Scientist: The surface our antibody Fv covers on this N-acetyltransferase is mostly β-strand, with hydrophobic side chains lying among polar and acidic ones.

The target sequence is: MISRLNKNEVDEIMRIWLDASMAAHDFIDKQYWIDKYEVVKNEYIPNSETFVYKDKNEIKGFISIINENFIGALFVDNKNQCEGIGSRLIDFVINKYNELSLTVYKDNLNAVDFYKKHNFKIISEDLDEDTNKVEFMMMRQRS

The starting binder is: VH: QVQLQESGPGLVKPSQTLSLTCSFSGFSLTRPFSAVGWIRQPSGKGLEWLAYIDWEDDKTYNPSLKSRLTISKDTSKNQVSLKITSVTAADTAVYFCARIKRMAFAYWGQGTLVTVSS VL: DIQMTQSTSSLSASVGDRVTITCRASQRVGPFLAWYQQKPGKAVKLLIYYASRLQSGVPSRFSGSGSGTDYTLTISSLQQEDFATYFCQQSYDDPWTFGQGTKLEIK

This is the structural model for those sequences.
């Protein structure tokens, strides 16, 4: 079931965020994600609308939306990958918002393929100066 | 690193063609989604986008000026040129070129003043 | 054309103040909103892209946000060097357009 994030669930989504970020980005130093933990927890999550996928009170994944138009995070717990949870979360927000955008690293091939399958198109690419890795800007929208 | 420099005539007479060149370094217009644009600012006034040109040689112009504008590039020289025909005093401004990244003007030249006067 | 309106043309504040500058788009522009700083005699500087992302090398006291058609630039603790004119700009649709600017003056 998909529901809004409760305040007492923040630590669990942060565990998912950290573990999944490091697993998905083996081309980026793990310390980069560890260093961003507090900013994500204390600044990004409180300023976004976050939805969680739960089964029997266990959080298995989440999606965070910034400014009603930007996917700031979409992560599935590593243990629950390949169960369609990511698709359920993205479909939920696609039905809720008219136009959605996101950034994703080019070298995160699985995520790029996932978003393409959900009709996101690459509209830009640029070097991320913080990681020295190329990021795509992707958009799902009316033309 | 990334640097852009505008060059132009300084003074242009009414009805003539204004020609501007942007010379840049630290990036190339051959990379996907790379682009350079032109912006102007009349004295004491706001910023007005004029045109941009991208890596595929696609050109986009401000519709209000489109009939008078021509943008082109020379990727081997790292240059972008803008021409404005039939100038009037209303074309007096500081002209900037800028590198487009992430759909924004990420790096700007320092600008060159062009005065249209007889 | 999409009009970008900065309703405040001039704003006075003291060093250390929290300052908010607003920009309204005539239609939704999504994340395609940028903020710029202009100082006399210096090149224009990008501060914020994609409405809320901080440009590399820009101090963390700057932040951007948006809701509906309303966008804000916030300086959390104003510094002497922040004395400048600030412009918003949309890149959602052609022509790309700028707000008229807000001049920030330090008391």
């Amino acid at each position: 079931m998909i529901s809004r994030l409760n305040k007492n669930e923040v630590d669990e989504i942060m565990r998912i965020w950290l573990d999944a970020s490091m697993a998905a980005h083996d081309f980026i130093d793990k310390q980069y994600w560890i260093d961003k933990y507090e900013v994500v927890k204390n600044e990004y999550i409180p300023n976004s609308e976050t939805f969680v996928y739960k089964d029997k009170n266990e959080i298995k994944g989440f999606i965070s939306i910034i400014n009603e138009n930007f996917i700031g995070a979409l992560f599935v717990d590593n243990k629950n990958q390949c169960e369609g949870i990511g698709s359920r979360l993205i479909d939920f927000v696609i039905n809720k918002y008219n136009e959605l955008s996101l950034t994703v690293y080019k070298d995160n091939l699985n995520a790029v393929d996932f978003y393409k399958k959900h009709n996101f198109k690459i509209i830009s690419e640029d070097l991320d100066e913080d990681t020295n890795k190329v990021e795509f800007m992707m958009m799902r929208q009316r033309s | 690193q990334v640097q852009l420099q505008e060059s132009g005539p300084g003074l242009v007479k009414p009805s003539q063609t204004l020609s501007l060149t942007c010379s840049f370094s630290g990036f190339s217009l051959t990379r996907p989604f790379s682009a350079v644009g032109w912006i102007r600012q009349p004295s004491g006034k706001g910023l007005e986008w004029l045109a941009y040109i991208d890596w595929e040689d696609d050109k986009t112009y401000n519709p209000s000026l489109k009939s008078r504008l021509t943008i082109s590039k020379d990727t081997s020289k790292n240059q972008v040129s803008l021409k404005i025909t039939s100038v009037t005093a209303a074309d007096t401004a500081v002209y900037f070129c800028a590198r487009i990244k992430r759909m924004a003007f990420a790096y700007w030249g320092q600008g060159t003043l062009v005065t249209v006067s007889s | 054309d999409i009009q970008m309106t900065q309703s405040t043309s001039s704003l006075s504040a003291s060093v250390g103040d929290r300052v908010t500058i607003t920009c309204r788009a005539s239609q939704r522009v999504g994340p395609f909103l940028a903020w710029y700083q202009q100082k006399p005699g210096k090149a224009v500087k990008l501060l914020i892209y994609y409405a809320s992302r901080l440009q590399s090398g820009v101090p963390s006291r700057f932040s951007g946000s948006g809701s509906g058609t309303d966008y804000t630039l916030t300086i959390s603790s104003l510094q002497q060097e922040d004395f400048a004119t600030y412009f918003c700009q949309q890149s959602y649709d052609d022509p790309w357009t700028f707000g008229q600017g807000t001049k920030l003056e330090i008391k």

Numbering runs sequentially along each chain. Where do the partners meet?

Colleague: VH meets the target stretch from I123 to E129, while VL reaches target N69, T103, I123, M137 and M139. Binder residues carry a VH or VL label here. All structures and outcomes we discuss are computed predictions, not assay measurements.

Scientist: Call the best design so far the parent sequence. Where does VL Y50I stand relative to it?

Colleague: Far behind in predicted binding. In CDR-L2, the tyrosine lies against target T103 and M137. Isoleucine keeps M137 but trades T103 for F70. Elsewhere, VL F32 leaves target M137 and VH R102 loses its backbone hydrogen bond to target D126. New VH salt bridges apparently cannot compensate, so the broad ring may help seat the binder.

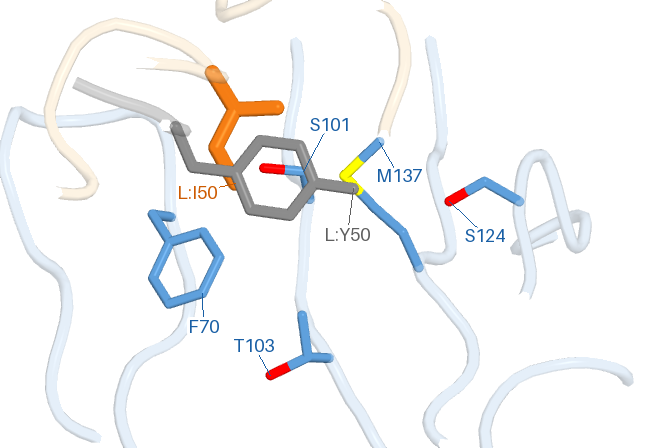
VL Y50I is shown near target F70, T103 and M137, with the old side chain gray, the new one orange and target residues blue. Each close-up shows one of several predicted models, with close polar atoms joined by dashes; the text goes by what most predictions agree on, which may be fewer bonds.

Scientist: What is the expected outcome of VH K101R with VL P31I?

Colleague: Probably greatly diminished binding. In the parent sequence, the CDR-H3 lysine touches target D126 and forms a salt bridge with E129, while the CDR-L1 proline rests on target N69. The variant cannot be placed reliably, so no new contacts explain the loss or single out either substitution.

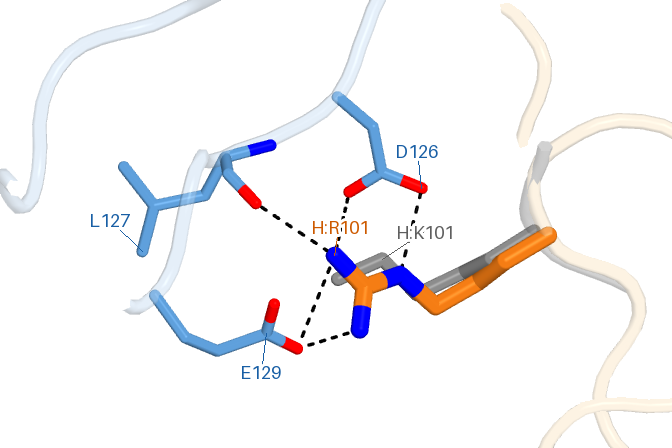
VH K101R is shown with target D126, L127 and E129.

Scientist: Should I prioritize VH M103I with VL Y50T and VL Y92R?

Colleague: No, predicted binding falls sharply. The CDR-H3 isoleucine firms up a marginal contact with target I123, and the CDR-L3 arginine turns a faint touch on target E99 into a salt bridge. But threonine keeps only target M137, VL R53 loses its hydrogen bond to target T103, and VL F32 leaves M137. Removing the VL Y50 ring is again a suspect, though this round does not isolate it.

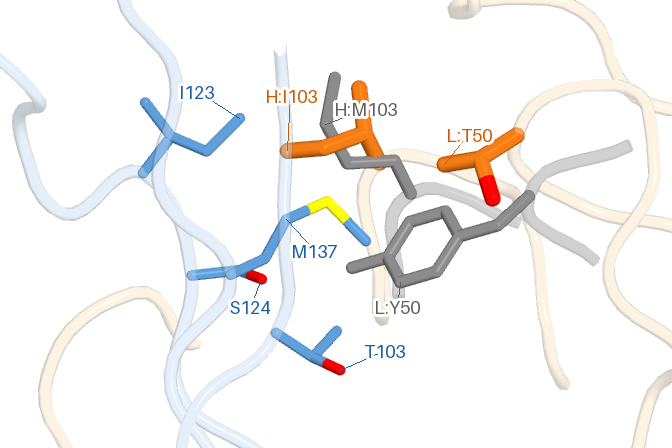
VL Y50T and VH M103I are shown with target T103, I123, S124 and M137.

Scientist: Is VH T60N with VL G30F expected to keep, gain or lose binding?

Colleague: It likely gains, and becomes the parent sequence. The CDR-L1 glycine only grazes target N69, whereas phenylalanine spreads across N69, E99, L100, S101 and M139. The binder also shifts: VH R31 hydrogen-bonds to target N132, VH F33 moves from target I123 and S124 to D126 and L127, and VH K101 leaves D126. VH position 60 has no steady contact before or after, so burying the new ring is the plausible cause, although the substitutions come together.

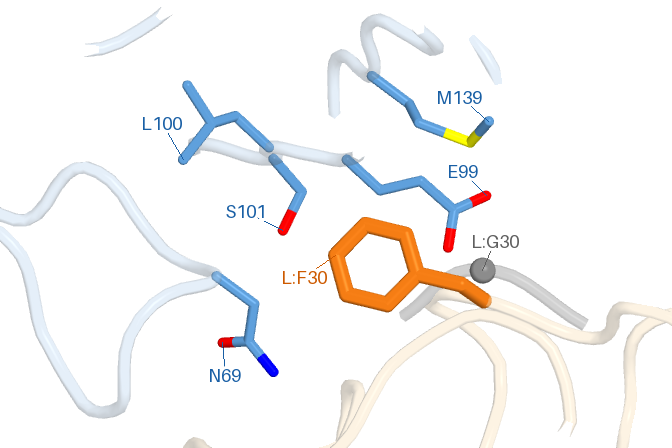
VL G30F is shown with target N69, E99, L100, S101 and M139, the old binder overlaid on the new pose.

Scientist: If we swap in VL F30W, does the binder hold on any differently?

Colleague: Yes, its modelled hold weakens. Tryptophan covers most of the same patch but loses target N69. Framework contacts go too, from VL G66 to target N69 and VL S67 to target E99, and VL F32 leaves target S124. The larger ring may unsettle its neighbours.

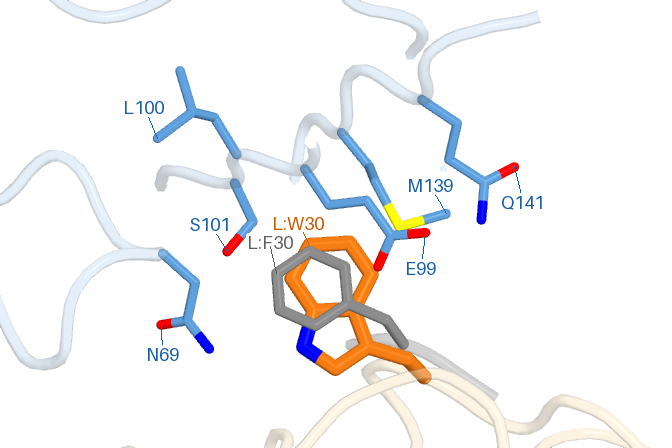
VL F30W is shown with target N69, E99, L100, S101 and M139.

Scientist: Where does VL P31A stand against the parent sequence?

Colleague: Far behind, by prediction. In the shifted pose, proline nestles against target S101, I123, M137 and M139, while alanine reaches only M139. VL F30 also slips off target N69, E99 and L100 and meets Q141. I infer that the rigid proline both fills hydrophobic space and aims the adjacent ring.

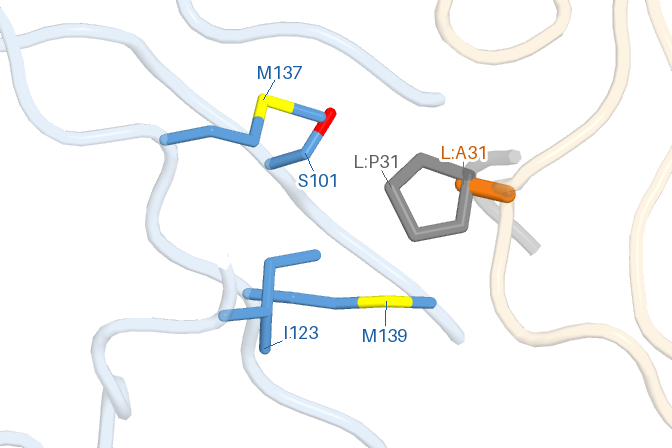
VL P31A is shown with target S101, I123, M137 and M139.

Scientist: What outcome is expected for VL F30W with VL F32L?

Colleague: Probably diminished binding. Tryptophan retains the whole patch this time, and leucine keeps target I123 but not S124. Contacts vanish between VL S52 and target N69, VL S67 and target E99, and VH F33 and target L127. That fits tryptophan disturbing its surroundings, but leaves leucine's own effect open.

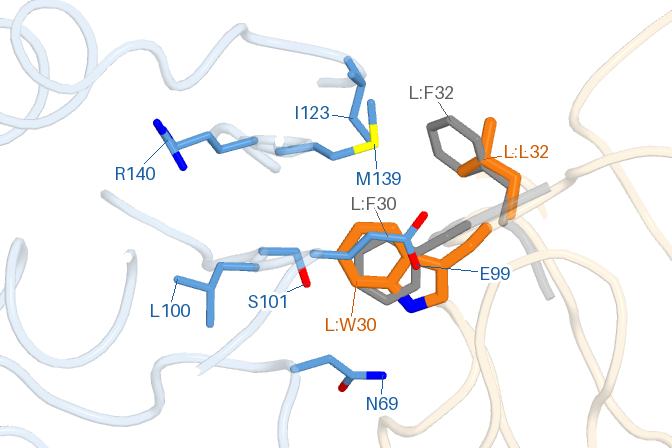
VL F30W and VL F32L are shown with target N69, E99, I123 and M139.

Scientist: Should I prioritize VL P95T?

Colleague: There is no particular reason to, as predicted binding is about unchanged. Neither residue at this CDR-L3 position steadily touches the target, and the parent sequence stays.

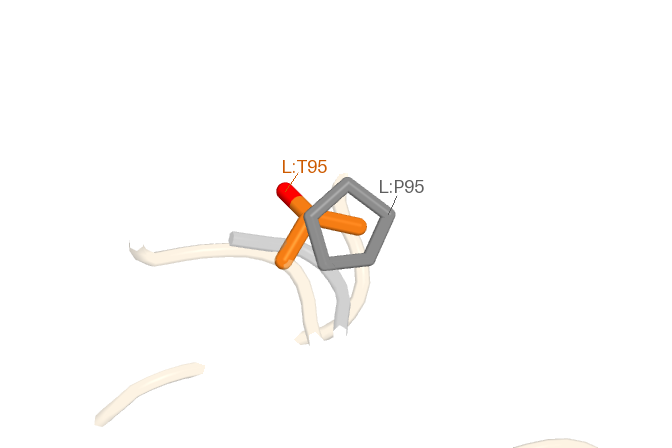
VL P95T is shown, with no target residue close enough to draw.

Scientist: Does VL F32L alone keep, gain or lose binding?

Colleague: It is predicted to gain, and is carried forward. This CDR-L1 position keeps target I123 and gives up S124, which VH M103 now touches. The smaller hydrophobic side chain may let CDR-H3 settle closer. This also points to tryptophan as the liability in the earlier pair.

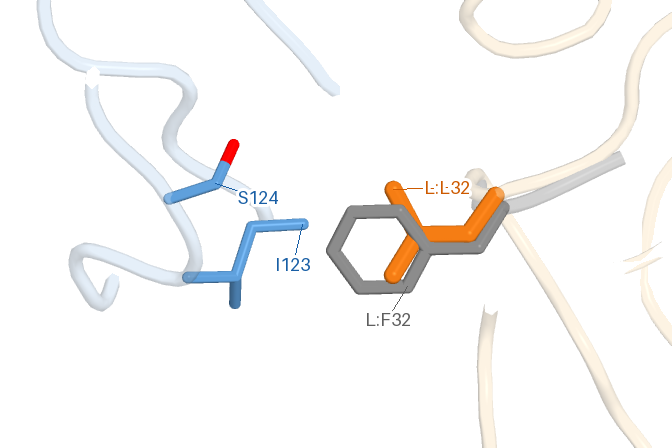
VL F32L is shown with target I123 and S124.

Scientist: Does swapping in VH R31I change the binder's hold?

Colleague: Not really; the computed hold is similar, so the parent sequence keeps arginine. Its hydrogen bond from CDR-H1 to target N132 gives way to a glancing contact with L127, suggesting that the bond adds little.

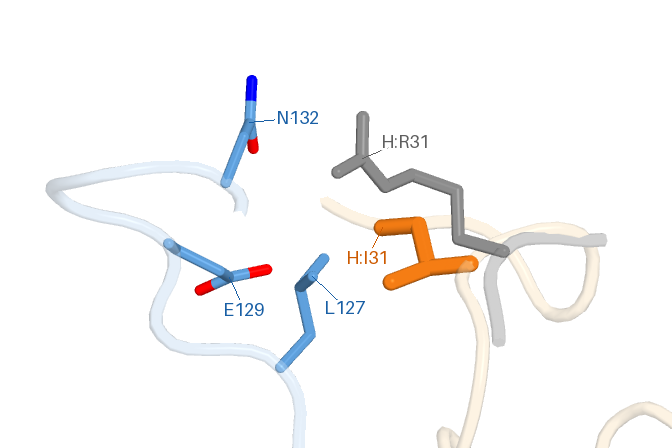
VH R31I is shown with target L127, E129 and N132.

Scientist: Where does VL F30W with VL A51Y stand?

Colleague: Far behind the parent sequence in predicted binding. Tryptophan keeps phenylalanine's contacts. Where the CDR-L2 alanine hardly reaches target N69, tyrosine presses against it and hydrogen-bonds to its side chain and backbone. However, VL S52 loses target N67 and N69, and VL P31 loses target S101. Two enlarged side chains may crowd this area, displacing existing contacts.

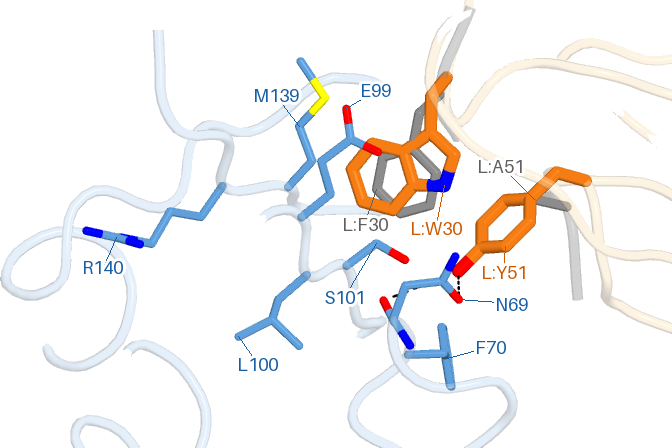
VL F30W and VL A51Y are shown with target N69, F70, E99 and S101.

Scientist: What is the expected outcome of VL F30Q?

Colleague: Probably weaker binding. Glutamine retains target E99 and M139 but loses N69, L100 and S101, and VL S67 leaves target E99. A flexible polar chain seems a poor replacement for a flat ring here.

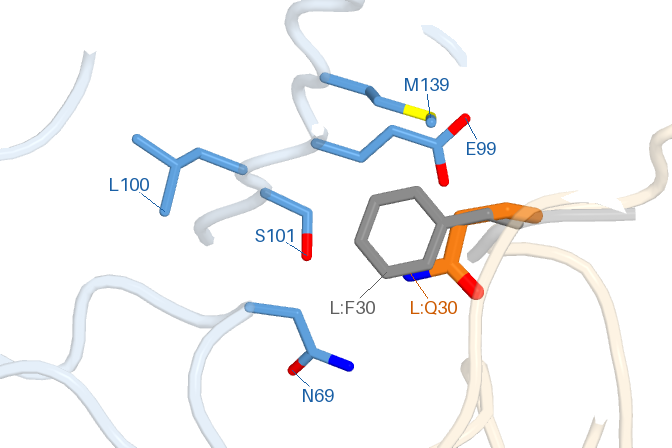
VL F30Q is shown with target N69, E99, L100, S101 and M139.

Scientist: Should I prioritize the combination of VL F30L, VL Y50N and VL R53Y?

Colleague: No, predicted binding drops steeply. In the parent sequence, VL F30 covers its patch, VL Y50 lies on target T103 and M137 and hydrogen-bonds to S124, and VL R53 touches target F70. The variant has no dependable pose, so blaming the two lost rings is only a guess.

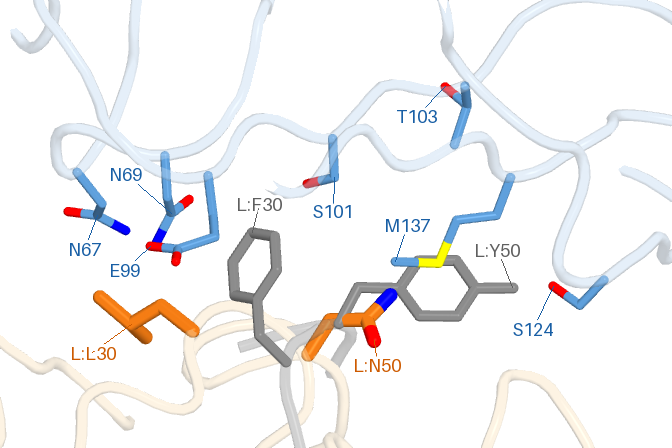
VL F30L and VL Y50N are shown with target N69, E99, T103, S124 and M137.

Scientist: Is VL F30R expected to keep, gain or lose binding?

Colleague: It is expected to lose a great deal. Arginine forms a salt bridge with target E99 but abandons N69, L100, S101 and M139. Pairing charges apparently cannot replace that broad packing.

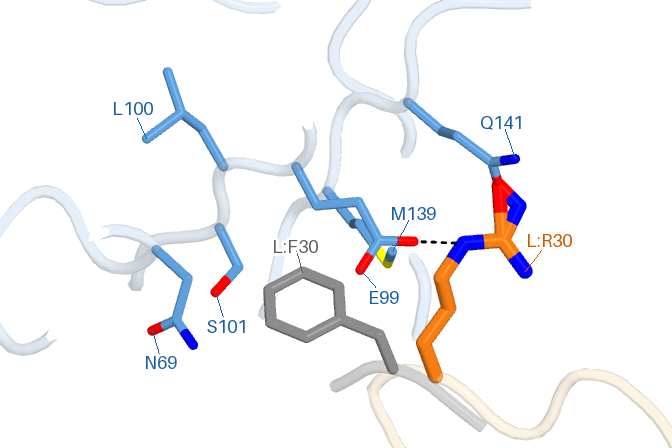
VL F30R is shown with target N69, E99, L100, S101 and M139.

Scientist: With VL S52T swapped in, does the binder hold on differently?

Colleague: Not appreciably in the prediction, so serine stays. Threonine at this CDR-L2 position keeps the contact with target N67 but drops the hydrogen bond to N69, which seems dispensable by itself.

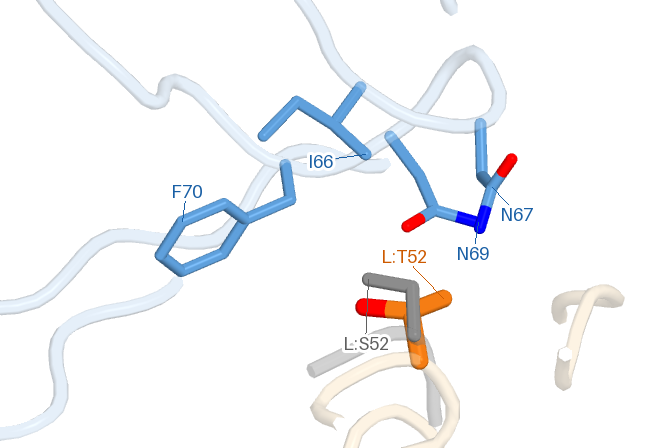
VL S52T is shown with target I66, N67, N69 and F70.

Scientist: Where does VH M103K with VL Y92R and VL P95T stand?

Colleague: Ahead in predicted binding, so all three enter the parent sequence. Lysine touches target S124 as methionine does. Arginine brushes target I123 and M139, where tyrosine has no steady contact, and VL position 95 still has none. VL Y50 gains packing against target S124. Added positive charge may suit this acidic surface, but neither new charge forms a salt bridge with it. The contacts do not clearly explain the gain, and no substitution earns sole credit.

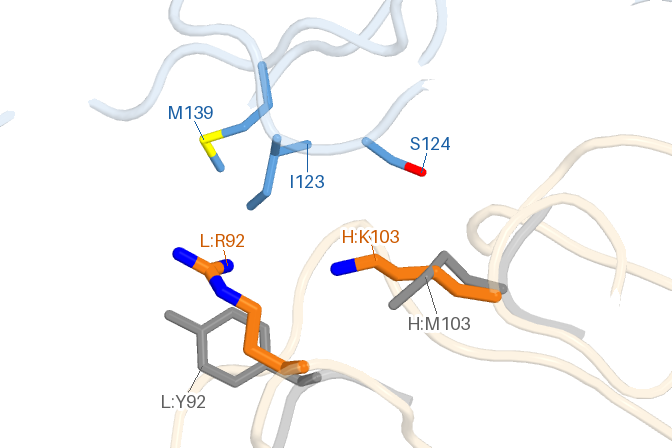
VH M103K and VL Y92R are shown with target I123, S124 and M139.

Scientist: Which design is best overall?

Colleague: That one, carrying VH T60N and M103K with VL G30F, F32L, Y92R and P95T. Its predicted binding is far better than the starting design's, and its interface is modelled with confidence.

Its sequence is: VH: QVQLQESGPGLVKPSQTLSLTCSFSGFSLTRPFSAVGWIRQPSGKGLEWLAYIDWEDDKNYNPSLKSRLTISKDTSKNQVSLKITSVTAADTAVYFCARIKRKAFAYWGQGTLVTVSS VL: DIQMTQSTSSLSASVGDRVTITCRASQRVFPLLAWYQQKPGKAVKLLIYYASRLQSGVPSRFSGSGSGTDYTLTISSLQQEDFATYFCQQSRDDTWTFGQGTKLEIK

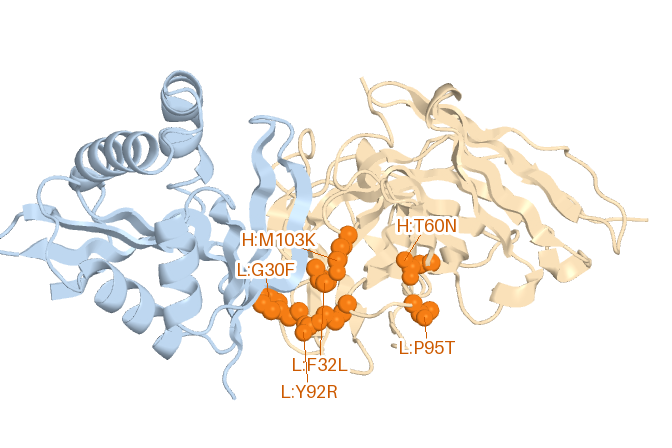
The whole final complex is shown with the target pale blue, the binder pale orange and side chains that differ from the start as orange spheres.

Scientist: What does this target want from a binder?

Colleague: The predictions favor a closely fitted, hydrophobic CDR-L1: phenylalanine at VL 30 over target N69, E99, L100, S101 and M139, proline at VL 31 against target I123 and both neighbouring methionines, and leucine rather than phenylalanine at VL 32. They also favor tyrosine at VL 50, spanning target T103, S124 and M137. A basic CDR-H3 faces the acidic stretch, with VH R99 pairing with target E129, and VH K101 and R102 engaging target D126, though no round isolates their contributions.

The predictions tolerate the substitutions tried at VH 31, VL 52 and VL 95. They argue against tryptophan, glutamine or arginine at VL 30, shrinking VL 31 or VL 50, and gaining a salt bridge or hydrogen bond at the expense of existing packing.